Biochemist: A tryptophan stands out on the strands of our target, a cold-shock protein from Plantactinospora. What does the starting minibinder place around it?

Target, possibly one domain of the protein: MGPAGKPPKDPTDRIPADTIGGWITRGGSGPCYGLVDDDGVEYALHGTGAGTLAVGTRVVATIGPAPADVDCGPGRPVQLRSVRRLT

Starting binder: SFSIRDFFEFLRMFRKVRDKMSPEDLREFEEFRRFFIENGPNEEVMRENRREFLKYLRRLREILERN

Predicted complex (target, then binder):
């Protein structure tokens, strides 16, 4: 007899828009990186603490609104919140 | 190797021109894109498909220049 309460407005109301997958196109130790996603959209990532990312690394990243007064080169400017490398 | 940068170029160019492609061309290029995403654009896969890949890149450049 689990609780009979109303389920949360459910997982389908969750918006997964802040996660992207792709390849590092401009790498190094940061804080600026480049990424191209599977659809060819290029991102200019700004993130401190993400460490060194090699060009060609397949990644999944969470992103946020572009930071003010930061220019990380070509691509859609976004904050890099987290990154996971895939092999 | 040279191959992964060419794959990045394919993705970028395809995005730029896909709205200008016939439905038949669009399906052909989408199947090609999906193949590399699913199998990985690693050195072996790119090498085995290099000639065809370069032909697709040339076709995309021609479409971009024409439009």

Structural biologist: That is W23. All structures and outcomes here are computed, with effects judged from the predicted interface and nothing measured in a lab. The binder's F7, F8 and L11, in helix 1, gather around it with the loop residue P41. Along helix 1, I4 meets target G56, R12 meets E42, and R15 lies against G40 and V41. From helix 2, R33 and I37 reach the target loop holding D38 and D39.

Biochemist: Each step modifies the incumbent, the best design so far. What does Y56K do in the binder's helix 3?

Structural biologist: It is predicted to stabilize the complex, and becomes part of the incumbent. Neither side chain keeps contact with the target, so the contacts offer no explanation. Lysine may simply suit this helix better.

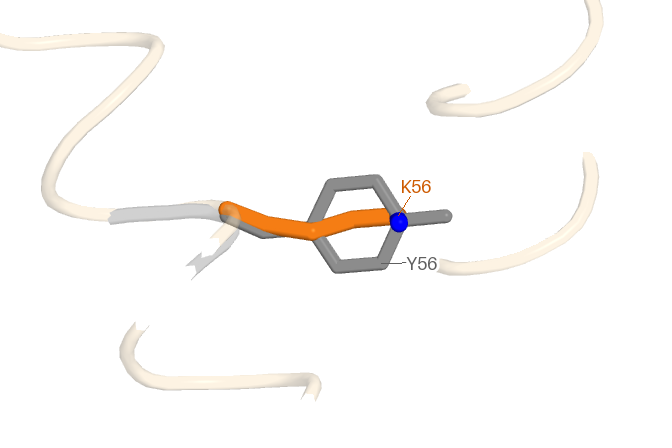
Binder substitution Y56K with the old binder laid onto the new pose, the old side chain gray and the new orange; target residues, blue in close-ups, are too distant to appear. Dashes in these pictures mark polar contacts in a single prediction; a bond that most other predictions lack is treated as absent in the text.

Biochemist: And F8Y, R18L and I37A together?

Structural biologist: Predicted binding is much weaker, and the incumbent stays. F8 had nestled against target W23, I24, T25 and V36, R18 grazed D39, and I37 rested on D38. The variant cannot be placed reliably. Burying a hydroxyl or shortening the isoleucine could be costly, but the substitutions cannot be separated.

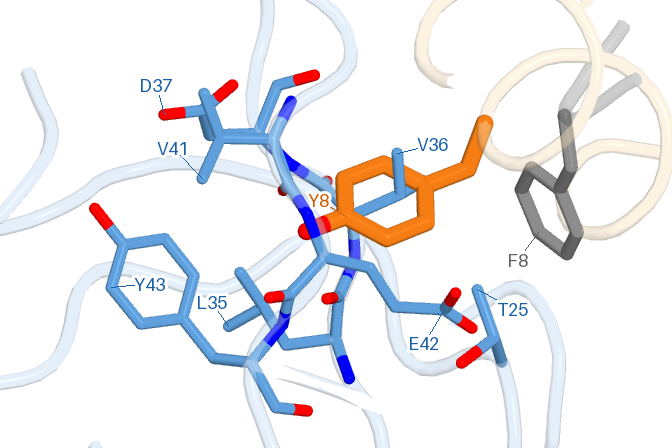
F8Y laid onto the earlier design's pose, with target residues including T25, V36 and E42.

Biochemist: What about F8N alone?

Structural biologist: It is predicted to destabilize the complex severely and is dropped. The phenylalanine covered the largely nonpolar patch around target W23 and V36, whereas asparagine leaves no trustworthy pose. I infer that a small polar amide cannot replace that broad hydrophobic ring.

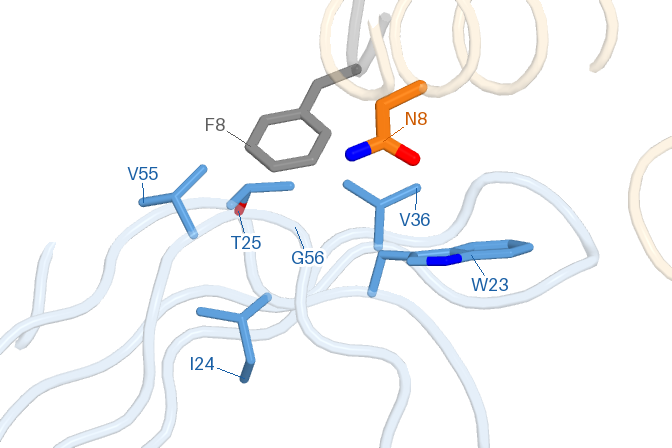
F8N with target W23, I24, T25 and V36.

Biochemist: Further along helix 1, how does R15I fare?

Structural biologist: Predicted affinity decreases sharply, so arginine stays. It lay along target G40 and V41, close to the like-charged R76. Removing that repulsion might sound attractive, yet with isoleucine the placement becomes uncertain. Perhaps the long, flexible chain fits where a branched one cannot.

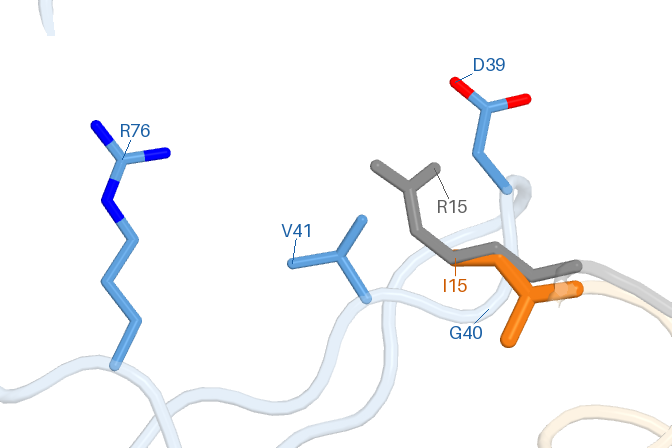
R15I with target D39, G40, V41 and R76.

Biochemist: What comes of F53M, in helix 3?

Structural biologist: Predicted affinity increases, and M53 is carried forward alongside K56. Neither residue here engages the target. A flexible methionine might settle more easily among the binder's helices, though that is conjecture.

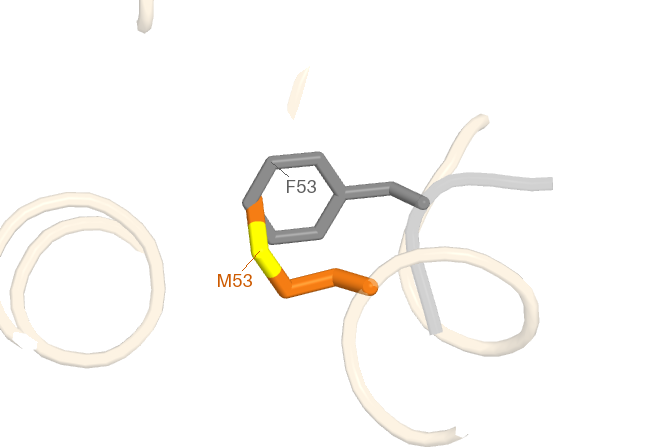
F53M, with no target residue near enough to draw.

Biochemist: And F36N, in helix 2?

Structural biologist: That is predicted to be very harmful, and it is discarded. Neither side chain has a lasting contact with the target. The phenylalanine may support the binder's own core, holding its neighbors R33 and I37 in position.

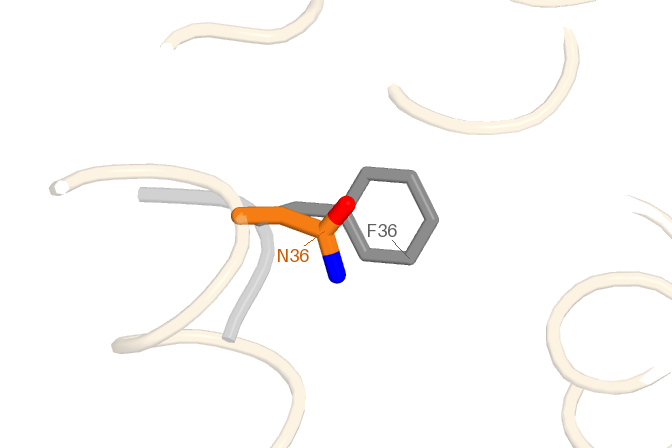
F36N, with no target residue within drawing range.

Biochemist: Suppose F36N comes with D19G and E31R?

Structural biologist: Predicted binding is weaker, so the incumbent stands. All these positions are off the interface, before and after. The loss is smaller than with F36N alone, suggesting some compensation, but I cannot assign it to either companion.

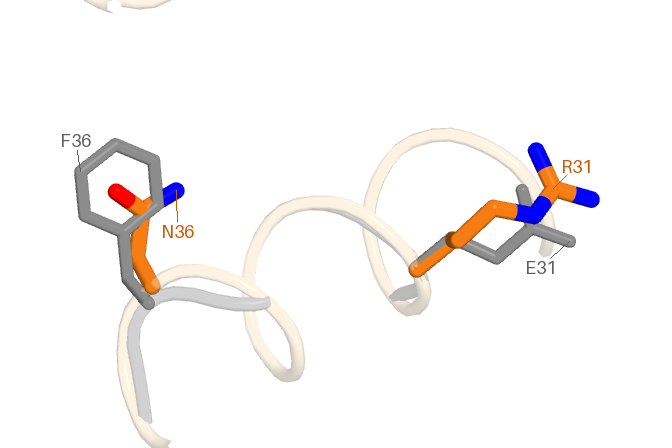
F36N and E31R, with the old binder laid onto the new pose and no target residue close enough to show.

Biochemist: The next step combines F2L, E24G and R66A. What happens?

Structural biologist: The set is predicted to be helpful, and all of it enters the incumbent. Position 2 is in the opening loop, 24 in helix 2 and 66 at the end of helix 3. None holds onto the target in either form, so the gain is unexplained and no single substitution earns the credit.

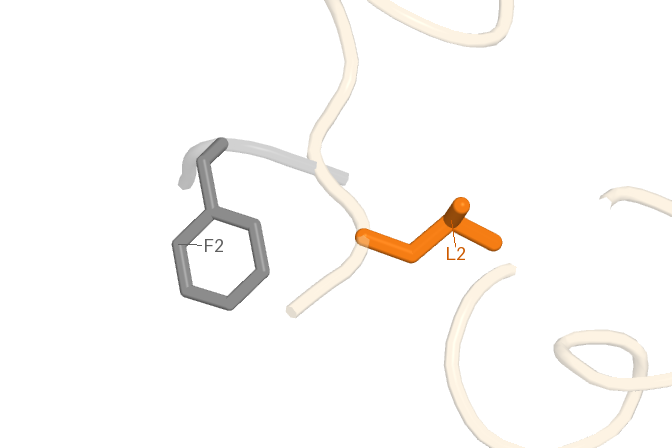
F2L, with the old binder laid onto the new pose and no target residue near enough to show.

Biochemist: What about F7M, F8V and R15T, all in helix 1?

Structural biologist: Predicted affinity decreases steeply, and they are rejected. M7 still touches target W23, as F7 did. V8 keeps V36 and picks up E42, but gives up W23, I24 and T25. T15 leaves G40 and V41 to lie against D39 and hydrogen-bond to its backbone. The binder shifts: its I4 moves from target G56 to T25, its P41 reaches G56, and its L11 loses V36. The new contacts apparently cannot make up for the original fit.

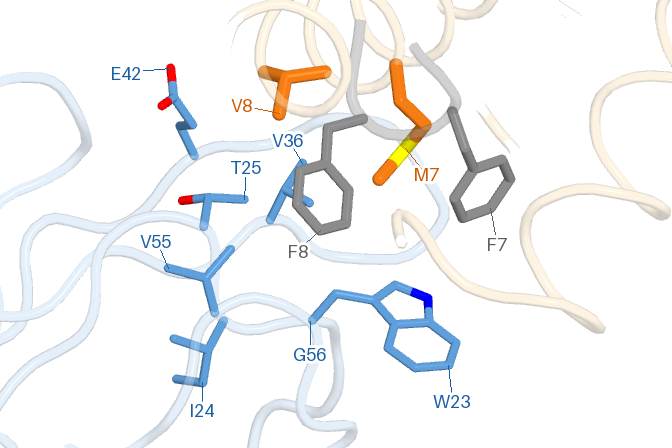
F8V and F7M with target residues including W23, T25, V36 and E42.

Biochemist: How does V45F do, in helix 3?

Structural biologist: It is predicted to destabilize the complex greatly, so valine remains. Neither residue meets the target, leaving the cause unclear. A bulky ring might crowd the binder's own helices.

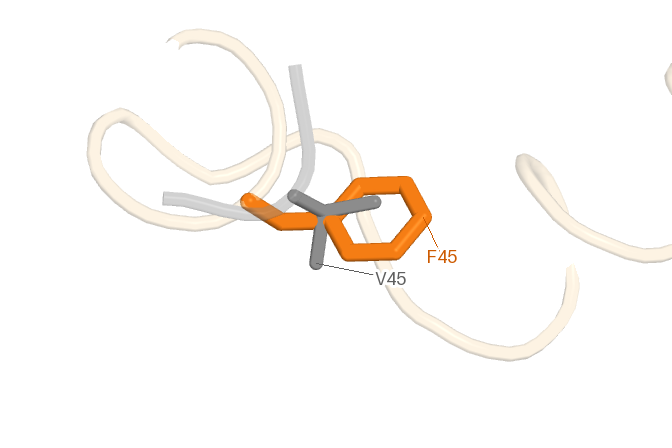
V45F, with no target residue close enough to draw.

Biochemist: And E65A, near the end of that helix?

Structural biologist: It is predicted to be harmless, with essentially no change, and the incumbent keeps E65. Both side chains stay clear of the target, and this charge seems dispensable.

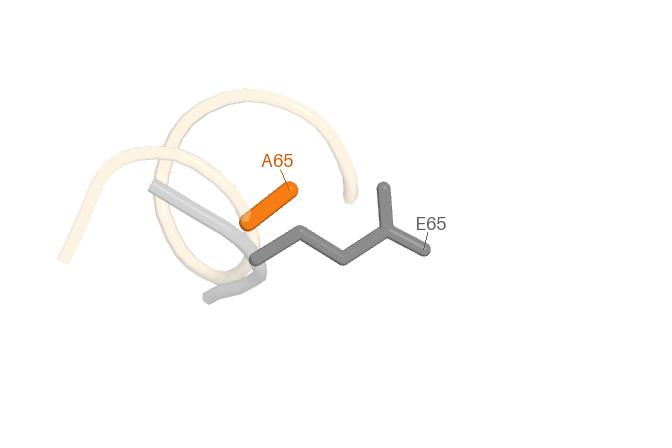
E65A, with no target residue in drawing range.

Biochemist: What follows from I4M, R33L and I37S?

Structural biologist: Predicted binding is far weaker, and none is kept. I4 sat against target G56, and I37 in this incumbent bridges W23 and D38. R33 formed a salt bridge with D39 and a hydrogen bond to the D38 backbone. The variant has no dependable pose. Leucine cannot supply those polar bonds and serine offers little nonpolar surface, though their separate costs are unknown.

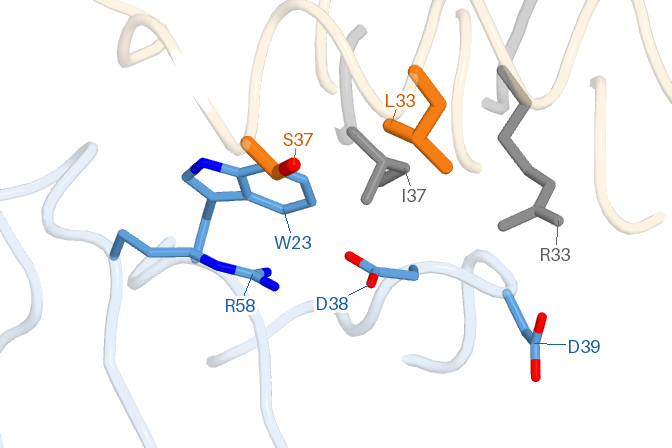
I37S and R33L with target W23, D38, D39 and R58.

Biochemist: And I4P with F35L and R51S?

Structural biologist: The combination is predicted to be strongly harmful and is set aside. Proline loses the isoleucine's contact with target G56. Positions 35 and 51, in helices 2 and 3, are away from the target before and after, so any effect of theirs is presumably indirect.

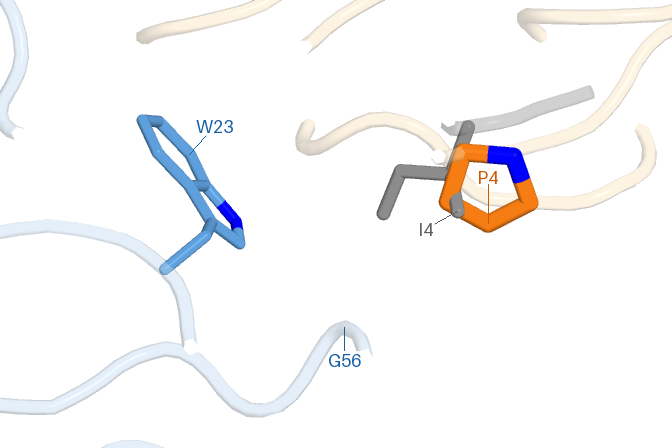
I4P with target W23 and G56.

Biochemist: What does I4P do by itself?

Structural biologist: Predicted affinity decreases, though less than with the combination, and I4 stays. The G56 contact disappears again, while the binder's R15 gains one with target D39. Glycine leaves its backbone exposed for a side chain to cover, and proline probably lacks the reach. The larger loss earlier suggests that F35L, R51S or both added a cost.

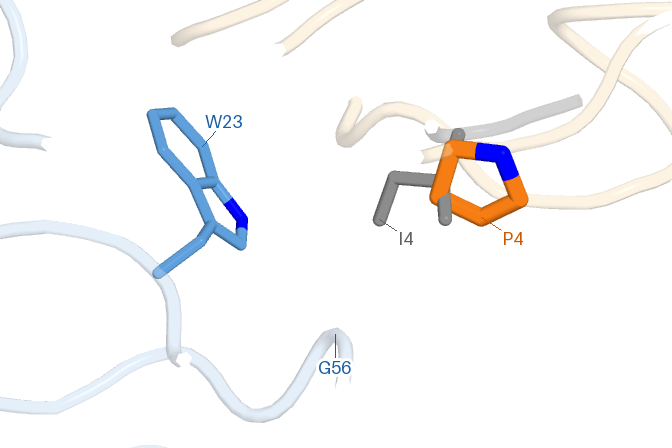
The lone I4P substitution with target W23 and G56.

Biochemist: How does F36N fare in the present incumbent?

Structural biologist: Once more, predicted binding is much weaker, and F36 is retained. Position 36 still makes no contact with the target, but the binder's I4 now loses G56. That distant change fits the idea that F36 supports the binder's shape.

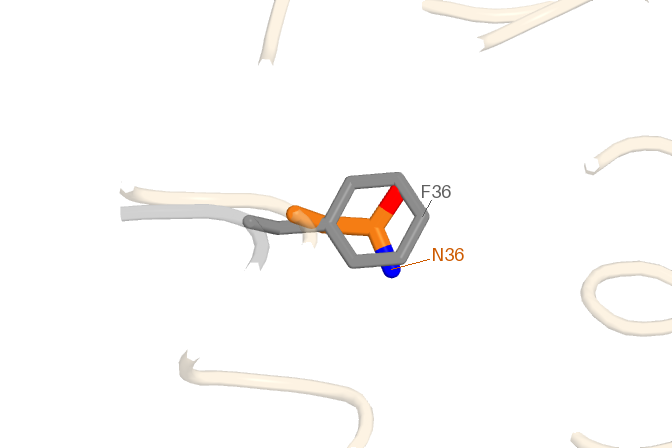
F36N, with no target residue near enough to appear.

Biochemist: And R33H, in helix 2?

Structural biologist: It is predicted to destabilize the complex, so the incumbent is unchanged. Histidine preserves the hydrogen bond to the target's D38 backbone but loses the salt bridge to D39, and binder I4 also slips off G56. Arginine's length and positive charge probably both matter beside this acidic loop.

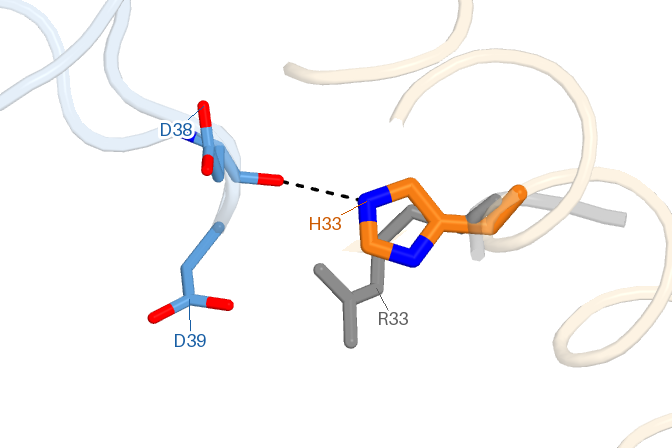
R33H with target D38 and D39.

Biochemist: What about F7M, F8M and R15E?

Structural biologist: Predicted affinity decreases drastically, and they are not adopted. The rings that met target W23 are gone, as is the arginine along G40 and V41, and no reliable pose emerges. Glutamate could in principle pair with target R76, but it may also be repelled by D39. The substitutions came together, so none can be singled out.

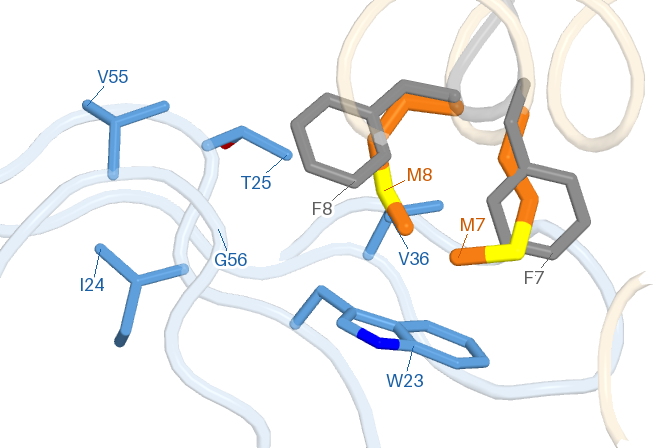
F8M and F7M laid onto the earlier design's pose, with target residues including W23, T25 and V36.

Biochemist: Which design comes out best overall?

Structural biologist: The one carrying F2L, E24G, F53M, Y56K and R66A. Its predicted binding is far stronger than the starting binder's, and its interface is modelled with confidence, although none of those substitutions directly engages the target.

Final binder: SLSIRDFFEFLRMFRKVRDKMSPGDLREFEEFRRFFIENGPNEEVMRENRREMLKKLRRLREILEAN

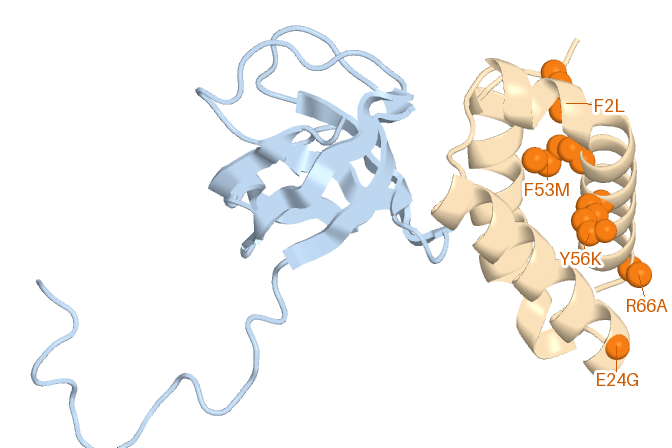
The whole final complex, with the target pale blue, the binder pale orange and side chains that differ from the start as orange spheres.

Biochemist: So what does this target want from a binder?

Structural biologist: The predictions favor a hydrophobic cluster around target W23, with phenylalanine at binder position 8 also spanning I24, T25 and V36. F7, L11, I37 and P41 complete the cluster, though none was tested alone. They also favor isoleucine at 4 over target G56, arginine at 15 along G40 and V41 despite nearby R76, and arginine at 33 for D38 and D39.

They argue against a small polar residue at binder position 8, proline at 4, isoleucine at 15 and loss of the charge at 33. Away from the interface there is room for predicted gains, but avoid replacing the binder's F36 with a small polar residue or its V45 with a bulky ring.